# Shaping a minibinder against a phage tail terminator protein

The target is a phage tail terminator protein from Paracoccaceae, or possibly one domain of it. Its site combines a nonpolar helical surface with polar and charged groups on nearby helices, loops and strands.

Target sequence: MLERIYDRLKNSGQFGDVLVVESIEAISSSAVTAAEDGSLFLTPWRERAKAPPYATGGHRQTVDFQFVTALVLRRHDDPRGDARARQFDASKALVEVLLAGWSPELSGFPVFLIGAEGTGLGNGVSIYAQTWQVSRFLTGAPT

Starting minibinder, 94 residues: SFVDEAERLADAGDRAGLVDYFVEHRREAESPESRIVFHIAFIRAGLASGSTLKALRRLLARFPERRDEVRAAIERTPDPRSRRILERILRALS

The predicted pose of the binder on its target:
Amino acid sequence: MLERIYDRLKNSGQFGDVLVVESIEAISSSAVTAAEDGSLFLTPWRERAKAPPYATGGHRQTVDFQFVTALVLRRHDDPRGDARARQFDASKALVEVLLAGWSPELSGFPVFLIGAEGTGLGNGVSIYAQTWQVSRFLTGAPT
Amino acid sequence: SFVDEAERLADAGDRAGLVDYFVEHRREAESPESRIVFHIAFIRAGLASGSTLKALRRLLARFPERRDEVRAAIERTPDPRSRRILERILRALS
């Protein structure tokens, strides 16, 4: 799942780096020291499993996989913020067009947006973190 | 060609189609010439990161003859925000 999401973001060719990190806290540390403007962090966030809907046959659960994309925003060279607003809108749209409604797996479950949050990191760096969800099936061995 | 298809999708404002087409044809778009075409098409569709803008600016600095492609793209771009992004890139290079 995460690898397919990473590949889609990476293969867009529109981010300087797509960086898989372990947690949101690790994003803050990495964003201050290494990230270029227009880098994107990708992190798994949470999984929530549903009980199997049927008691008979093979084991099959729906698992809701949640992940975060954190867009790195650096430097505001525009005193009035006009260029920053345009770049933010275009960068957010890029992530959203790549992910919203896209199905990473043959099951056909779409990725959808749950929420978003902006966080300042100091030194003219901020992140815009969007939380996404996509479902998958978890199947057990028939034995 | 894939250049013609990228321009057609950008002209139509087909953001999802443009993204899917580029992801599918990523390996064919590795040359500097192809990267210029796709970066312009993405910007025209309102899709850009800071890395998109920096990469295009660097390519146009190294290939100044390609700046006419940006001028032509501005004329074809109805969205005023996308036009202003492209115009700003040209101004930064002059």
């Amino acid at each position: 799942m995460l690898e397919r999401i990473y590949d889609r973001l990476k293969n867009s060719g529109q981010f300087g780096d797509v960086l898989v990190v372990e947690s949101i806290e690790a994003i803050s540390s990495s964003a201050v020291t290494a990230a270029e403007d227009g880098s994107l962090f990708l992190t798994p966030w949470r999984e929530r499993a549903k009980a199997p809907p049927y008691a008979t046959g093979g084991h099959r659960q729906t698992v809701d996989f949640q992940f975060v994309t954190a867009l790195v925003l650096r430097r505001h060279d525009d005193p009035r913020g006009d260029a920053r607003a345009r770049q933010f809108d275009a960068s957010k749209a890029l992530v959203e067009v790549l992910l919203a409604g896209w199905s990473p797996e043959l099951s056909g479950f779409p990725v959808f947006l749950i929420g978003a949050e902006g966080t300042g990191l100091g030194n003219g760096v901020s992140i815009y973190a969007q939380t996404w969800q996509v479902s998958r099936f978890l199947t057990g061995a028939p034995t | 060609s894939f250049v013609d298809e990228a321009e057609r999708l950008a002209d139509a404002g087909d953001r999802a189609g443009l993204v899917d087409y580029f992801v599918e044809h990523r390996r064919e778009a590795e040359s500097p010439e192809s990267r210029i075409v796709f970066h312009i098409a993405f910007i025209r569709a309102g899709l850009a990161s800071g890395s998109t803008l920096k990469a295009l600016r660097r390519l146009l600095a190294r290939f100044p003859e390609r700046r006419d492609e940006v001028r032509a793209a501005i004329e074809r771009t109805p969205d005023p925000r996308s036009r202003r992004i492209l115009e700003r890139i040209l101004r930064a290079l002059s």

All structures and binding effects here are computed, not measured. Each round mutates the reference, meaning the best design so far, and mutations always name binder residues.

## Round 1

Problem: Binder A48 hydrogen-bonds through its backbone to target A90 and S91, while binder L53 grazes target Q87. What does A48L+L53I do?

Solution: The modelled interaction gets much weaker, so the starting design remains the reference. No reliable pose emerges. Leucine may crowd the closely fitted loop, though neither mutation is tested alone.

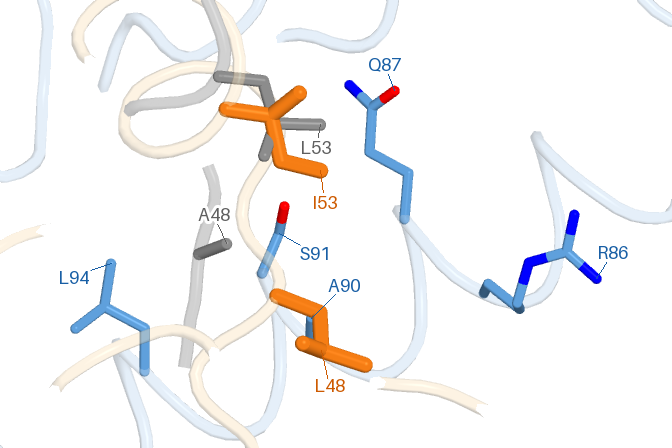
A48L+L53I overlaid on the earlier pose near target Q87, A90 and S91, with old side chains gray, new ones orange and target residues blue. In every panel, a dashed line is a polar contact in that particular model; the text counts only contacts that most of the models share.

## Round 2

Problem: Binder R15 rests against target V97, which binder A16 only brushes. How does R15F+A16Y fare?

Solution: The pair is predicted to diminish binding sharply and is dropped. The binder's placement becomes uncertain; perhaps adjacent aromatic rings are too bulky here.

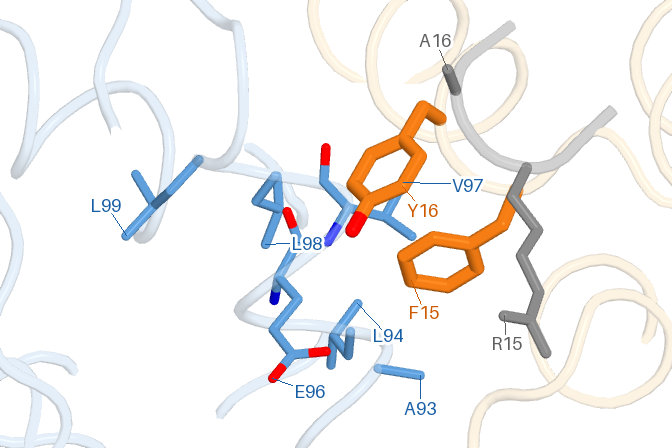
R15F+A16Y overlaid on the earlier pose near target V97 and L98.

## Round 3

Problem: Binder A48 hydrogen-bonds to target A90 and S91, and binder S49 meets target F15 and the Q14 backbone. What follows from A48E+S49D?

Solution: A far weaker modelled interaction leaves the reference unchanged. There is no trustworthy pose, but burying neighboring carboxylates would plausibly be costly.

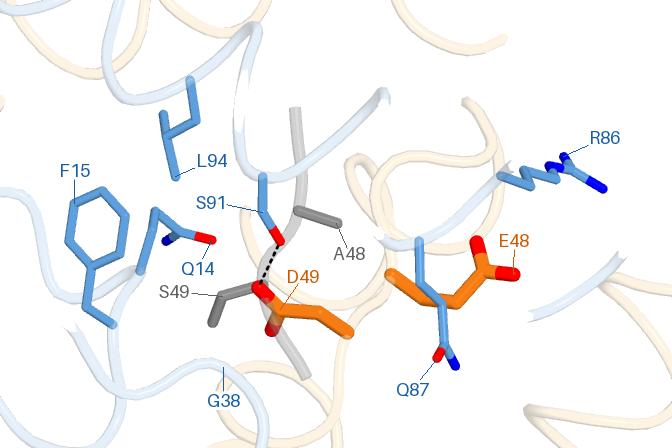
A48E+S49D beside target Q14, F15 and S91.

## Round 4

Problem: Binder R15 contacts target V97, and binder F42 lies against target Q14 and L94. What is the effect of R15H+F42H?

Solution: Predicted binding diminishes greatly, and the pair is discarded. The complex is poorly defined. Histidine may replace neither arginine's reach nor phenylalanine's nonpolar surface.

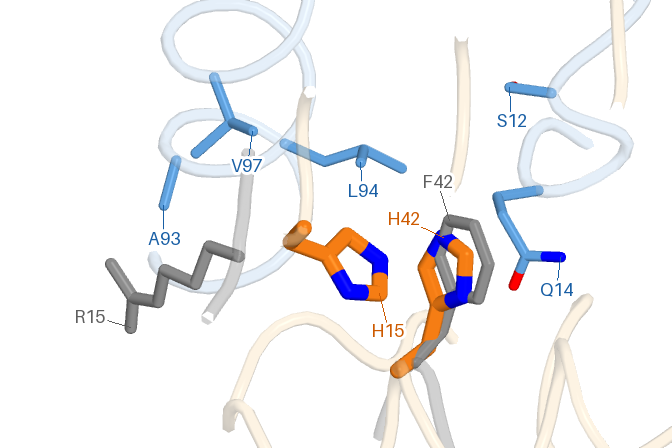
R15H+F42H with target Q14, L94 and V97.

## Round 5

Problem: Binder V19 touches target V97 and L98, while binder L47 covers target A93, L94 and V97. How does V19I+L47E compare?

Solution: The modelled interaction is much weaker, and the reference stands. Although no pose is dependable, a charge on this hydrophobic patch is a likely liability.

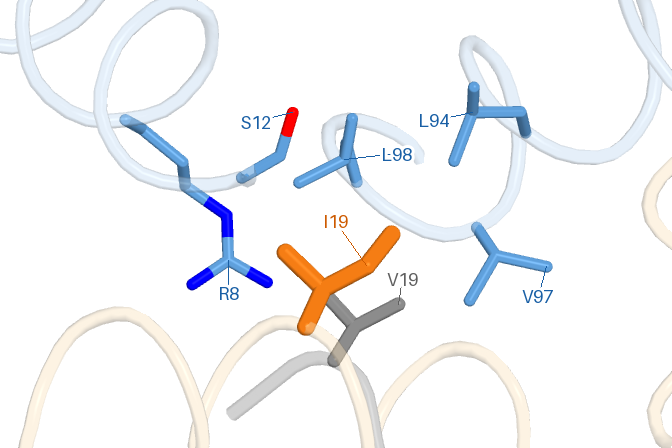
V19I overlaid on the earlier pose near target V97 and L98.

## Round 6

Problem: Binder V19 meets target V97 and L98, and binder F42 meets target Q14 and L94. What happens with V19I+F42V?

Solution: This pair is expected to diminish binding heavily and is rejected. No clear arrangement results. Removing the ring may leave a gap, or isoleucine may crowd its neighbors.

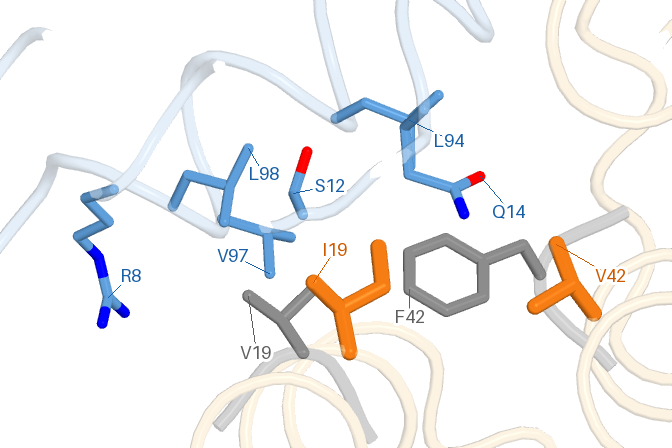
V19I+F42V near target Q14, L94, V97 and L98.

## Round 7

Problem: Binder K54 forms a salt bridge with target E36; binder R81 pairs with target D89 and touches target R86. What does K54W+R81Q bring?

Solution: The modelled interaction gets far weaker, so neither mutation stays. The pose is unreliable, possibly because both charge pairings are removed.

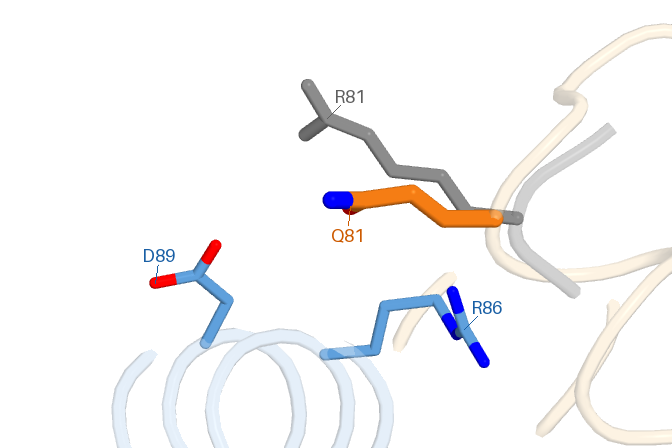
R81Q beside target R86 and D89.

## Round 8

Problem: Binder L47 sits on target A93, L94 and V97, and binder R84 lies near the like-charged target R86. How does L47Q+R84F perform?

Solution: Predicted binding diminishes steeply, and the reference holds. No credible pose is found. A polar amide replacing leucine may cost more than any relief from repulsion returns.

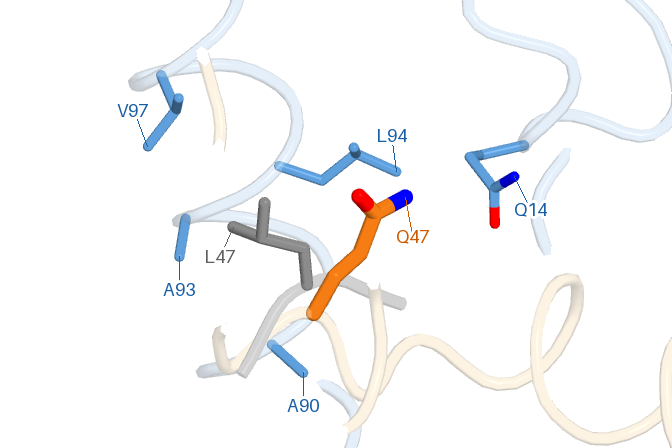
L47Q overlaid on the earlier pose near target A93, L94 and V97.

## Round 9

Problem: Binder F42 and L47 both lean on target L94. What comes of F42L+L47A?

Solution: The variant is set aside with a much weaker modelled interaction. Its placement is uncertain, but smaller side chains probably cover this surface less well, even when nonpolar.

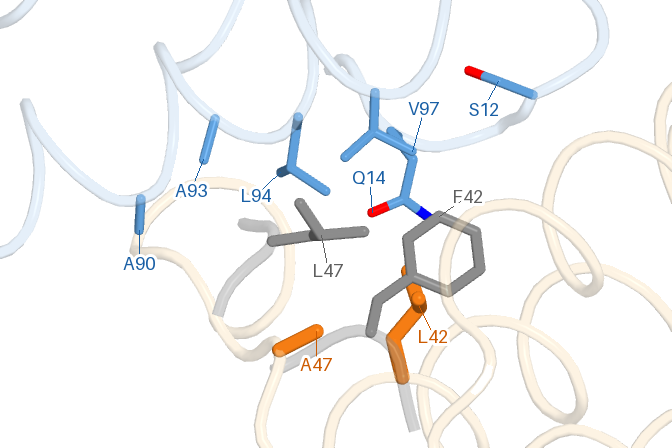
F42L+L47A with target Q14, A93, L94 and V97.

## Round 10

Problem: Binder K54 pairs with target E36, while binder R88 sits close to positive target R86. What does K54Y+R88N change?

Solution: It is predicted to diminish binding severely and is not kept. There is no firm pose to inspect. As in round 7, losing the lysine's salt bridge may contribute.

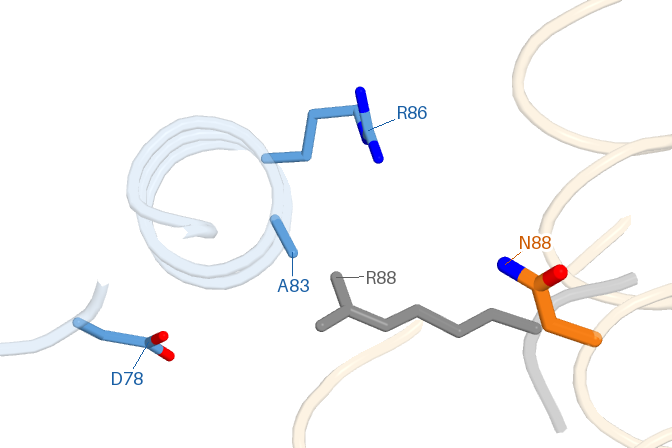
R88N near target D78, A83 and R86.

## Round 11

Problem: Binder G50 skims target D37, G38, Q87 and S91, and binder R88 faces target R86. What results from G50I+R88E?

Solution: The modelled interaction gets stronger, making this the new reference. Binder I50 nestles against target D37, G38 and Q87, and its backbone hydrogen-bonds to target S91. Binder E88 forms salt bridges with target R80 and R86. Filling space, reversing a repulsive charge, or both may outweigh lost contacts with target N11, A90 and V97.

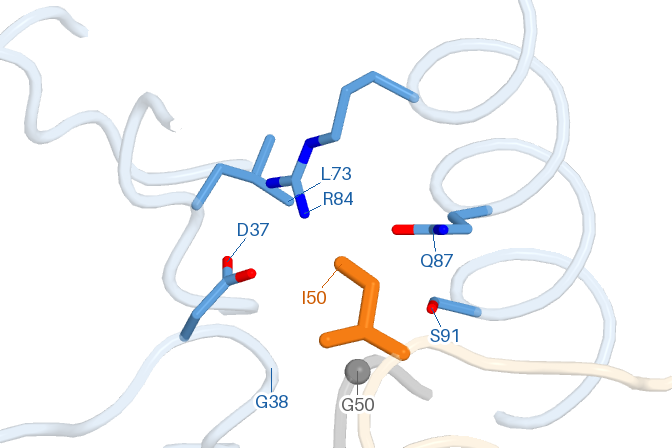
G50I among target D37, G38, Q87 and S91.

## Round 12

Problem: Binder A16 scarcely reaches target V97, while binder V19 presses on target V97 and L98. How does A16R+V19A turn out?

Solution: The pair is predicted to boost binding and joins the reference. Binder R16 reaches target V97 and W102 and hydrogen-bonds to the target A100 backbone, while binder A19 keeps only light contact. Arginine's reach may compensate for its closeness to positive target R8, though its share is not isolated.

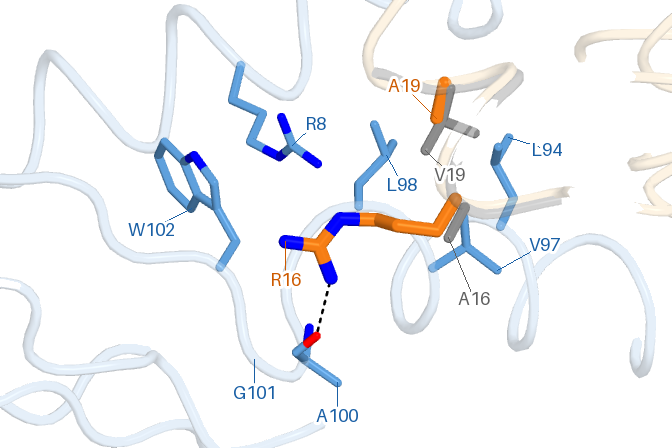
A16R+V19A with target R8, V97, A100 and W102.

## Round 13

Problem: Binder F22 lies on target S12 and G13, and binder S51 lightly touches target Q14, F15, G16 and G38. What does F22A+S51K do?

Solution: A stronger modelled interaction carries both mutations into the reference. Binder K51 runs along target F15, G38 and S39 and forms a salt bridge with target E36. Binder A22 makes little contact, so lysine seems the likelier contributor, although removing the ring could also help.

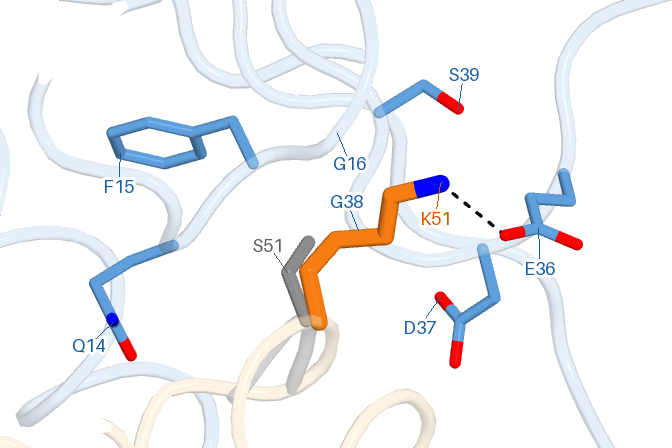
S51K beside target F15, E36, G38 and S39.

## Round 14

Problem: Binder H39 hydrogen-bonds to target Q14, and binder K51 pairs with target E36. What follows from H39F+K51N?

Solution: Predicted binding is about the same, and the reference is retained. Binder F39 rests on target Q14, while binder N51 touches target F15 without the salt bridge. Either that bridge matters little or the new ring offsets its loss.

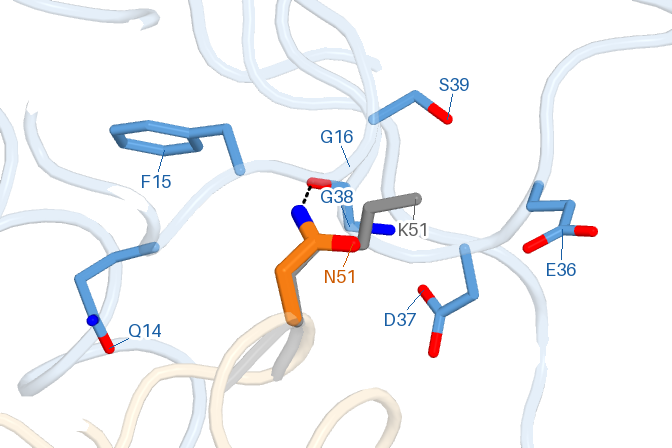
K51N near target F15 and E36.

## Round 15

Problem: Binder F38 grazes target Q14, and binder S49 sits against target S91. How does F38W+S49E fare?

Solution: The modelled interaction gets much weaker, and the pair is dropped. Binder W38 remains peripheral, and binder E49 meets target F15 and G38. Binder I50 and K51 lose contact with target G38, and the hydrogen bond to target S91 disappears. A larger, acidic residue may disrupt this loop, consistent with round 3.

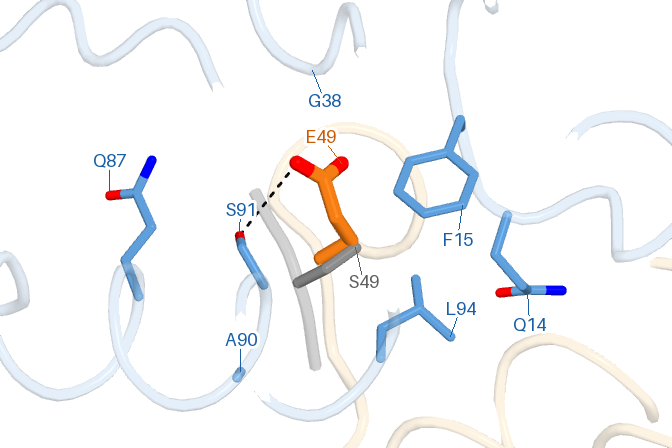
S49E among target F15, G38 and S91.

## Round 16

Problem: Binder A22 brushes target N11 and S12, and binder I85 just reaches target R86. What is the effect of A22G+I85Y?

Solution: The pair is expected to diminish binding, so the reference stays. Binder Y85 hydrogen-bonds to the backbone of target R86 and Q87, but binder R58 loses its salt bridge with target E36. That loss, or glycine loosening its helix, may outweigh the gains.

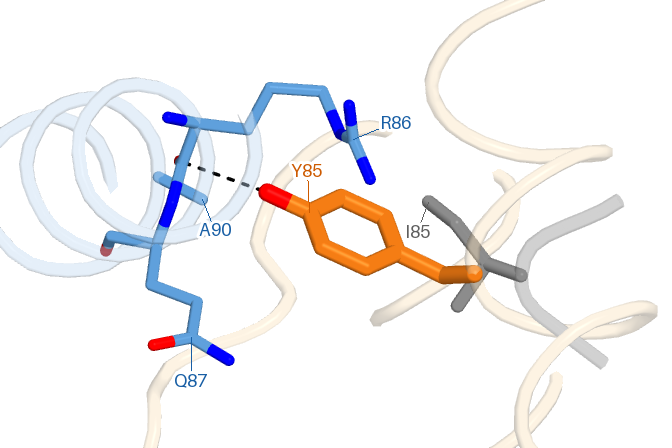
I85Y beside target R86, Q87 and A90.

## Round 17

Problem: Binder R16 hydrogen-bonds to the target A100 backbone, and binder V23 contacts target R8, N11 and S12. What happens with R16T+V23S?

Solution: The modelled interaction gets far weaker, and neither mutation is kept. Binder T16 only grazes target V97, binder S23 retains just target N11, and binder R58 loses its pairing with target E36. Reduced reach and nonpolar coverage are plausible causes.

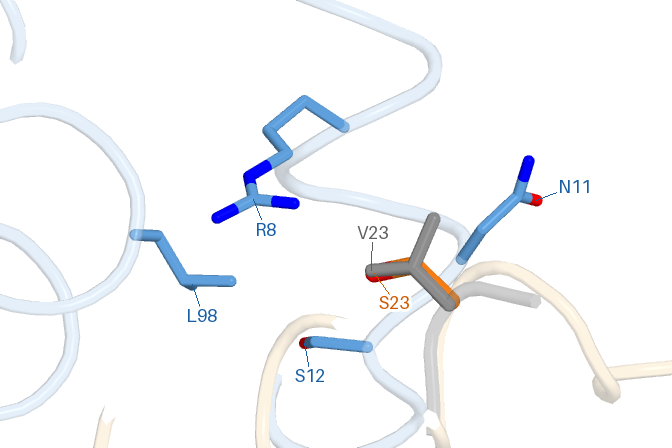
V23S near target R8, N11 and S12.

## What this target wants

The best design comes from round 13 and carries A16R+V19A+F22A+G50I+S51K+R88E. Its interface is modelled with confidence, and its predicted binding is far stronger than the starting design's.

Final sequence: SFVDEAERLADAGDRRGLADYAVEHRREAESPESRIVFHIAFIRAGLASIKTLKALRRLLARFPERRDEVRAAIERTPDPRSRRILEEILRALS

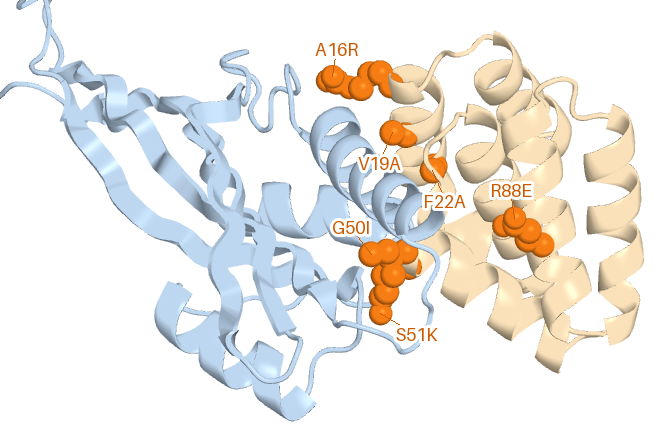
The final complex, with the target pale blue, the binder pale orange and mutated side chains as orange spheres.

The predictions favor large hydrophobic side chains at binder positions 42 and 47, covering the patch around target L94, and valine at 23 against target R8, N11 and S12. They also favor isoleucine at 50 beside target G38 and Q87, and arginine at 16 reaching the target A100 backbone. Alanine suffices at binder positions 19 and 22.

Around the edge, they favor positive residues near target E36, although binder K51 may be replaceable. Glutamate at binder position 88 accompanies a gain, but its salt bridges are not among the final contacts.

The predictions disfavor acids in the binder's 47–49 loop, smaller or polar replacements at 42 and 47, aromatics at 54, and short polar residues at 16 and 23. Because the mutations come in pairs, each single-position preference remains an inference.